Interviewer: How does a binder grip a surface where leucines and alanines lie beside hydroxyls, charges and exposed backbone? That is the problem at this site on a Fido domain-containing protein from Deinococci.

The target sequence is: MTFFWKVAALGYLIIQNHGFSDANKRTALLAMETTLQWNGQYPKWSQETKTLTMKLVGAGHLSLEGLRFALLAACGYNVDQYDDLKEL

The starting minibinder, 67 residues long, is: MTRDETPELLAELGENMKRENPNAKGFVRFLAAAFKRVYSGVDESSLSDRERRKFRRYAAELRRLAA

Co-folded model of the target and the binder:
């Protein structure tokens, strides 16, 4: 499992295993963002965008793959051109 | 969150991400496809007129953003 898949899986599992509370959404976001930042990735997304993303994950309308793509987009990548085989 | 709210949230997410990140068109295309998958599991005859209008509006908006 490559880096962005692992970060997405971390946040996704927190939401799916612990329910749809505001505290769980904040915990998932903190875990993902801390992991991204420690690995040199600095997502550019507003608090509103973060909240929308996690609401959709919690409702089952944004998949694990969808969350991974949101993280990639927030970190400035074009998801159509991102190559998992070139991750370090 | 109800099915009625999902089209709004997907469209807002697409709009925001595109505004905040110049390379987000690929993600918006993914959202448009995800919206179709969520909605394809729903019988349109079970939707109220209000729900159908919202669906059509936000489906069109996501397609425009993905263009």
């Amino acid at each position: 499992m490559t880096f962005f898949w692992k970060v997405a899986a971390l946040g996704y599992l927190i939401i799916q295993n612990h329910g749809f509370s505001d505290a769980n959404k904040r915990t998932a976001l903190l875990a993902m963002e801390t992991t991204l930042q420690w690995n040199g990735q600095y997502p550019k997304w507003s608090q509103e965008t973060k909240t929308l993303t996690m609401k959709l994950v919690g409702a089952g309308h944004l998949s694990l793959e969808g969350l991974r793509f949101a993280l990639l987009a927030a970190c400035g990548y074009n998801v159509d051109q991102y190559d998992d085989l070139k991750e370090l | 969150m109800t099915r009625d709210e999902t089209p709004e949230l997907l469209a807002e997410l697409g709009e925001n991400m595109k505004r905040e990140n110049p390379n987000a068109k690929g993600f918006v295309r993914f959202l448009a496809a995800a919206f179709k998958r969520v909605y394809s599991g729903v019988d349109e005859s079970s939707l109220s007129d209000r729900e159908r209008r919202k669906f059509r509006r936000y489906a069109a908006e996501l397609r425009r953003l993905a263009a």

Designer: It has to cover the nonpolar surface while giving the polar groups partners. All the structures and binding outcomes here come from computational prediction, not measurement. Initially, the binder's first helix lies along target T49, L52 and L56, and its second covers target F69 and A70. Each mutant is built from and compared with the incumbent, the best design so far.

Interviewer: What do the binder substitutions T6I, L9T, N16S and F30H do?

Designer: Together they are predicted to be advantageous, and this mutant becomes the incumbent. S16 hydrogen-bonds to target T49, which N16 only grazes, so a short hydroxyl side chain may suit that spot. I6 stays against target H61 without threonine's hydrogen bond, while T9 loses target L52 and H30 loses target E65. Binder R19 gains a salt bridge to target E48, and binder E12 no longer crowds that like charge. No single substitution can take the credit.

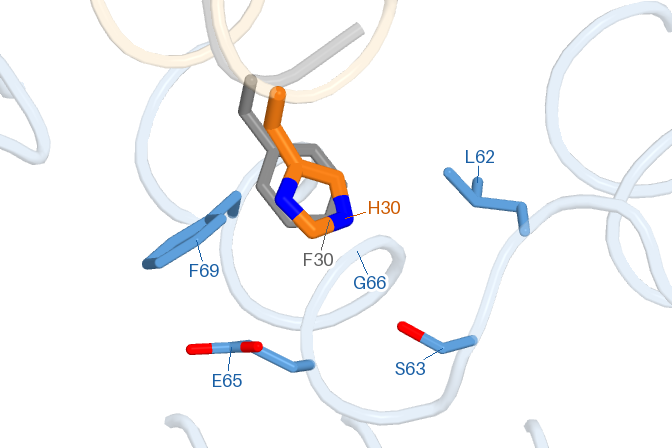
F30H is shown near target E65, G66 and F69, with the old side chain gray, the new one orange and target residues blue. Each close-up shows one of several predicted models, with close polar atoms joined by dashes; some don't hold up in repeat predictions, and the text doesn't count them.

Interviewer: What about I6V, E20K, N21S and A24N?

Designer: That mutant is a far poorer predicted binder, with no reliable bound arrangement. In the incumbent, E20 hydrogen-bonds to target S46 and T49, and N21 to the backbone of target K44. Lysine cannot accept hydrogen bonds as glutamate does, which may undo this anchor.

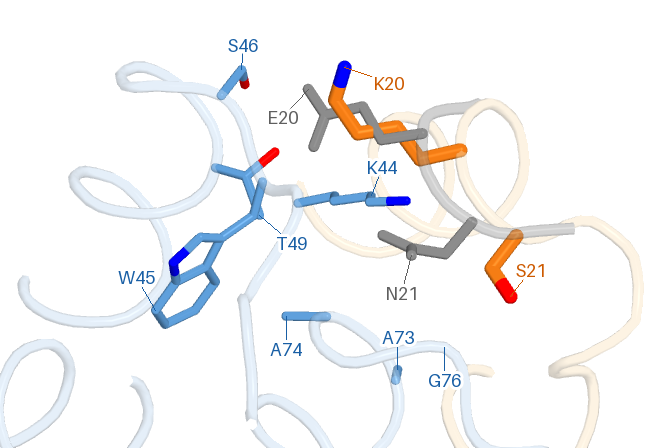
E20K and N21S appear beside target K44, S46, T49 and A73.

Interviewer: And P7L, A11G and S48T?

Designer: They give a better predicted binder and are carried forward. None of these positions steadily touches the target, before or after. Binder T9 gains target L52, and binder L13 trades target L56 for T49, but those small shifts do not clearly explain the improvement.

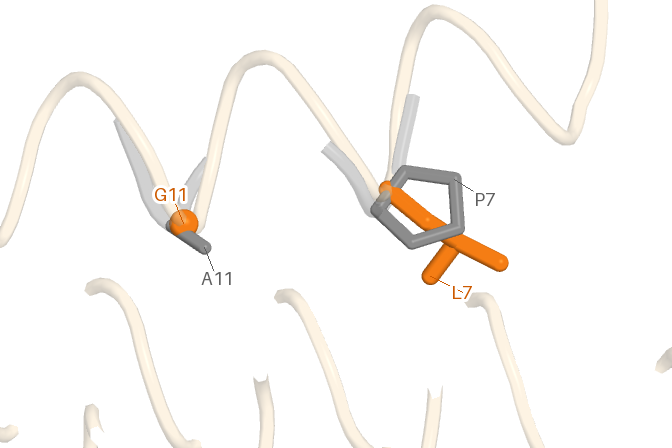
P7L and A11G are shown with no target residue close enough to draw.

Interviewer: How do L13F, M17W, R19Y and E20P fare?

Designer: They are predicted to be severely damaging. The binder shifts, and positions 17, 19 and 20 disengage, giving up methionine's seat among target W45, A70, A73 and A74, the salt bridge and glutamate's hydrogen bonds. Tryptophan may be too bulky, and proline may distort the helix.

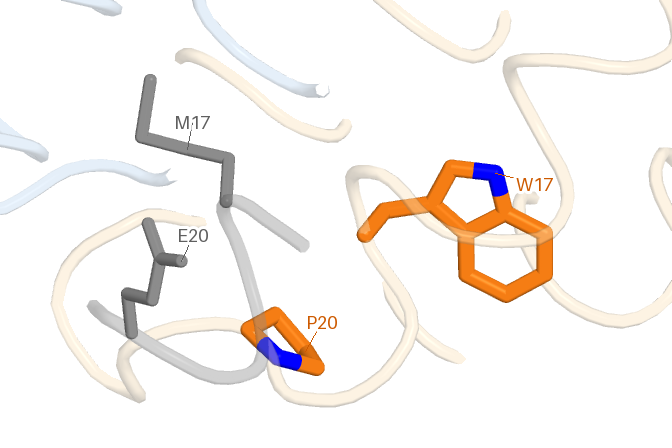
M17W and E20P are shown with the old binder laid onto the new pose.

Interviewer: What happens with L10F, E12W and E20D?

Designer: The result is a poorer predicted binder. F10 keeps target L56 and adds H61, W12 stays on target L52, and D20 retains glutamate's hydrogen bonds. Binder M17 loses target A74, however. Perhaps the shorter aspartate keeps its bonds at the expense of nearby packing.

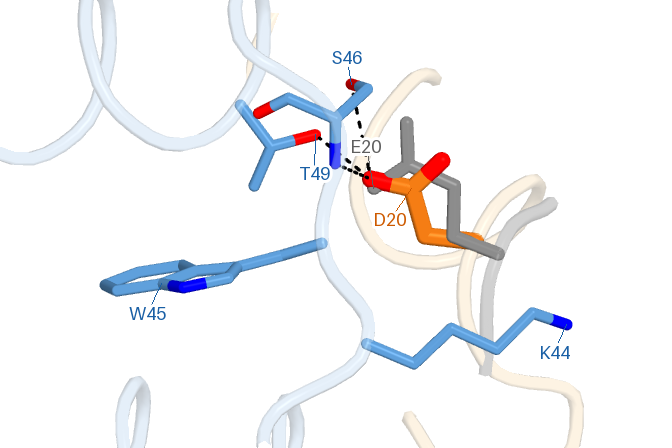
E20D is drawn with target K44, W45, S46 and T49.

Interviewer: And I6K, E12K and L31S?

Designer: This set is predicted to be very damaging. K6 hydrogen-bonds to target H61 and K12 still meets target L52, so their contacts explain little. Binder L31 only brushes target L62, but serine there might weaken the binder's own hydrophobic core.

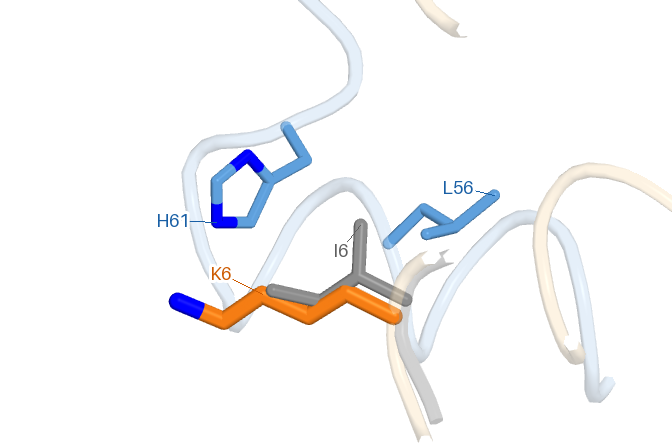
I6K appears beside target L56 and H61.

Interviewer: What comes of I6T, T9E, E20D and H30F?

Designer: A much poorer predicted binder, despite a new salt bridge from E9 to target K55 and a hydrogen bond from T6 to target H61. D20 and F30 keep their predecessors' partners. Position 9 loses target L52 and binder M17 loses target W45, so lost packing may outweigh the polar gains.

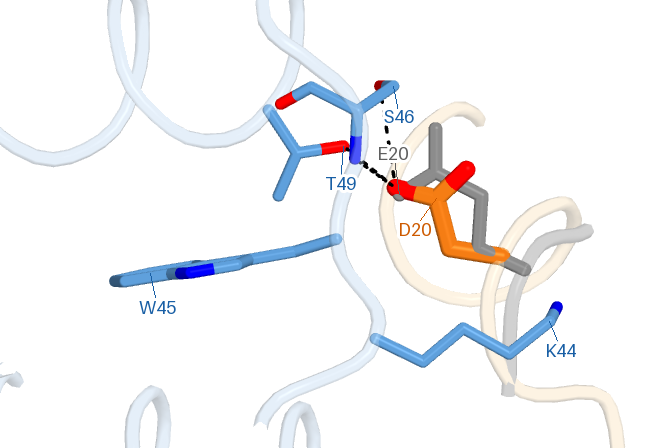
E20D is shown among target K44, W45, S46 and T49.

Interviewer: How about E12D, H30Y and V38Y?

Designer: These are predicted to be strongly damaging. D12 keeps target L52, Y30 adds a hydrogen bond to target S63, and Y38 rests against target H61. Meanwhile binder L13 and M17 lose target T49 and W45, respectively. The larger rings may unseat the first helix.

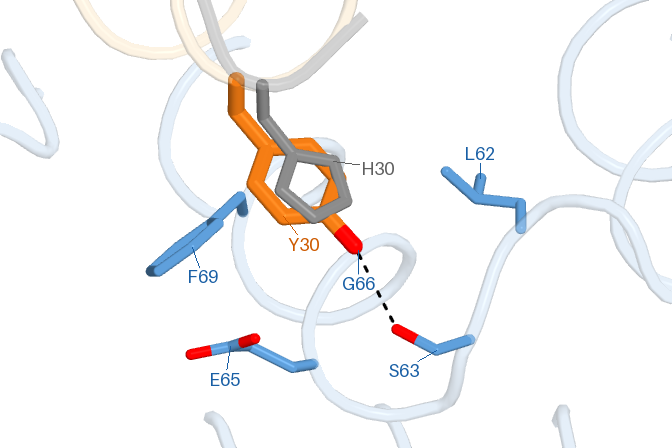
H30Y is drawn with target S63, G66 and F69.

Interviewer: What do I6A, S16T and L31Q give?

Designer: They make a far poorer predicted binder. A6 still touches target H61, and T16 preserves the bond to target T49, but packing thins around binder L13, M17 and E20. Threonine's extra methyl or a polar residue replacing L31 could be responsible.

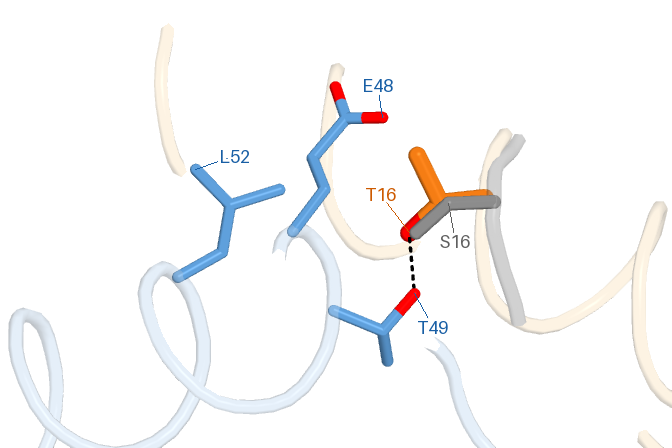
S16T appears with target E48, T49 and L52.

Interviewer: And M17F, N21S and R29K?

Designer: The combination is predicted to be damaging. F17 reaches the same residues as methionine, and K29 maintains the salt bridge to target D80. S21 bonds to the backbone of target A73 instead of K44 and gives up asparagine's packing against target A73 and A74, a plausible source of the loss.

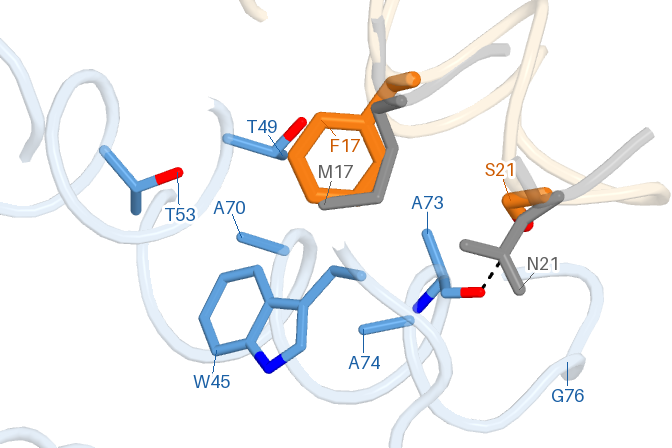
M17F and N21S are shown near target W45, A70, A73 and A74.

Interviewer: What follows from L10H, L13M and R19F?

Designer: The mutant is a much poorer predicted binder and cannot be placed with confidence. In the incumbent, L10 covers target L56, L13 lies against target T49, L52 and T53, and R19 pairs with target E48. Disturbing that nonpolar face while removing the charge pair may be too much.

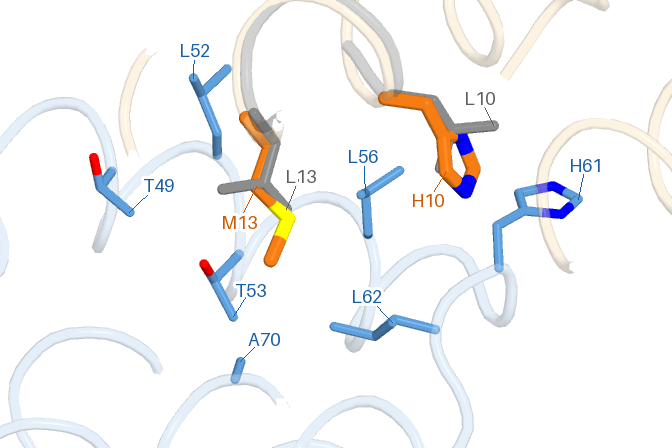
L13M and L10H are drawn with target T49, L52, T53 and L56.

Interviewer: What about R3P, E15I, K18A and A33R?

Designer: They are predicted to be advantageous, making this the new incumbent. Neither the old nor the new side chains hold a lasting target contact. Binder N23 regains target N78, while binder E12 again approaches the like charge of target E48. The contacts leave the gain unexplained, though an effect on the binder's fold is possible.

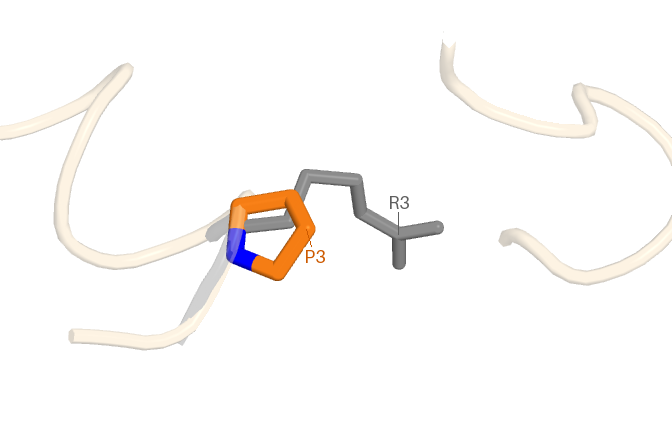
R3P is shown with no target residue near enough to draw.

Interviewer: And T9M, E20F, A24W and L31A?

Designer: That set is predicted to be highly damaging, and no dependable pose emerges. Phenylalanine cannot supply glutamate's side-chain hydrogen bonds to target S46 and T49. Tryptophan may also crowd target A73, and alanine at 31 may leave a cavity in the binder.

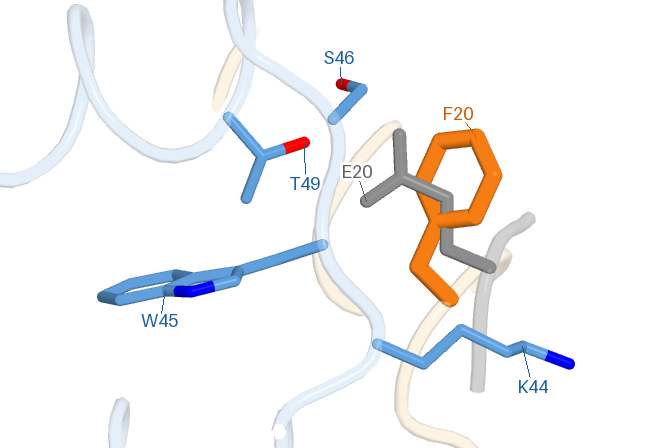
E20F is shown near target W45, S46 and T49, with the mutant laid onto the earlier design's pose.

Interviewer: How do M1L, G26P, F27Y and L31R turn out?

Designer: They yield a far poorer predicted binder. L1 adds target H61, P26 settles against target N78, V79 and D80, Y27 keeps phenylalanine's partners, and R31 bonds to the backbone of target L88. Yet binder L10, E12 and L13 lose target L56, L52 and T53, respectively, suggesting that the first helix pays for those gains.

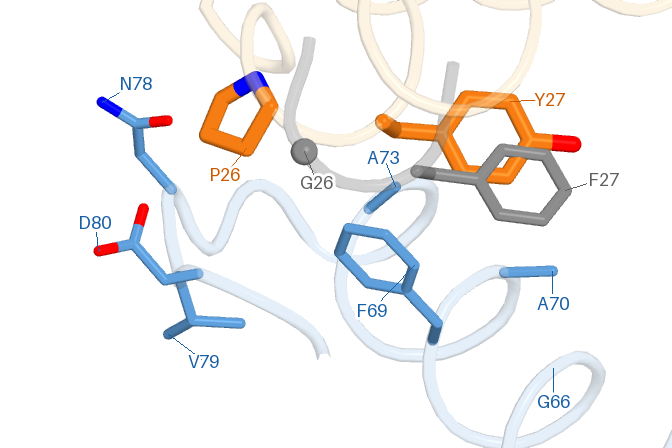
F27Y and G26P appear with target F69, A73, N78 and D80.

Interviewer: What of T9R, L13A, M17A and E20R?

Designer: They are predicted to be severely damaging, leaving no trustworthy pose. Alanines are probably too small to replace L13 against target L52 and M17 against target W45, and arginine reverses the charge facing target S46.

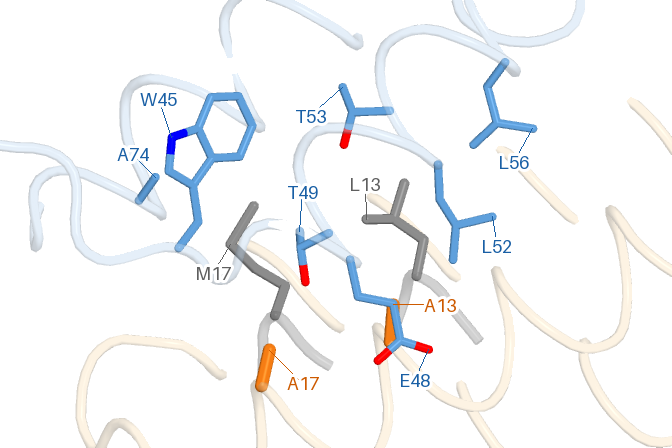
M17A and L13A are drawn with target W45, T49, L52 and A74.

Interviewer: And I6T, S40A, E44P and R50E?

Designer: These are predicted to be tolerated, with about the same outcome, so the incumbent stays. T6 keeps isoleucine's contact with target H61 and adds a hydrogen bond. The other positions have no steady target contact in either form.

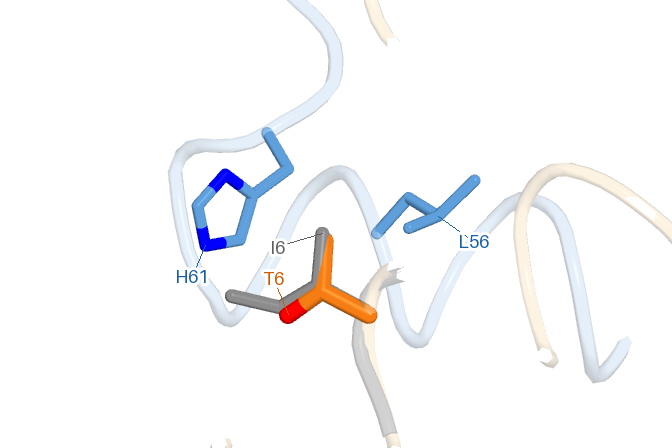
I6T is shown beside target L56 and H61.

Interviewer: Which design comes out best overall?

Designer: The one combining T6I, L9T, N16S and F30H with P7L, A11G and S48T, then R3P, E15I, K18A and A33R. It is a far better predicted binder than the start, with a confidently modelled interface.

Its sequence is: MTPDEILETLGELGISMARENPNAKGFVRHLARAFKRVYSGVDESSLTDRERRKFRRYAAELRRLAA

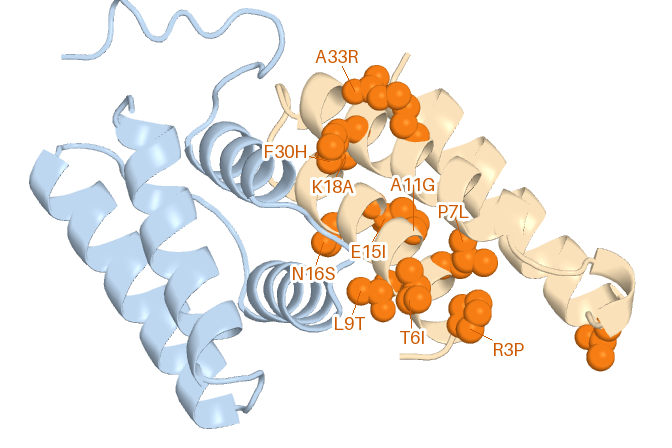
The whole final complex shows the target pale blue, the binder pale orange and side chains that differ from the start as orange spheres.

Interviewer: So what does this target want from a binder?

Designer: The predictions favor a moderately sized hydrophobic face: binder L10 and L13 over target L56 and L52, binder M17 between target W45 and the nearby alanines, and aromatic binder F27 on target F69. Around it they favor well-placed polar groups, with binder S16 bonding to target T49, binder E20 to target S46 and T49, binder N21 and N23 to target backbone, and binder R29 pairing with target D80.

They disfavor every mutant that replaces binder L13, M17, E20, N21 or L31, although those substitutions always come with others, so individual blame is uncertain. Above all, they argue against adding bulk or polar contacts at the edges when the first helix loses packing in exchange.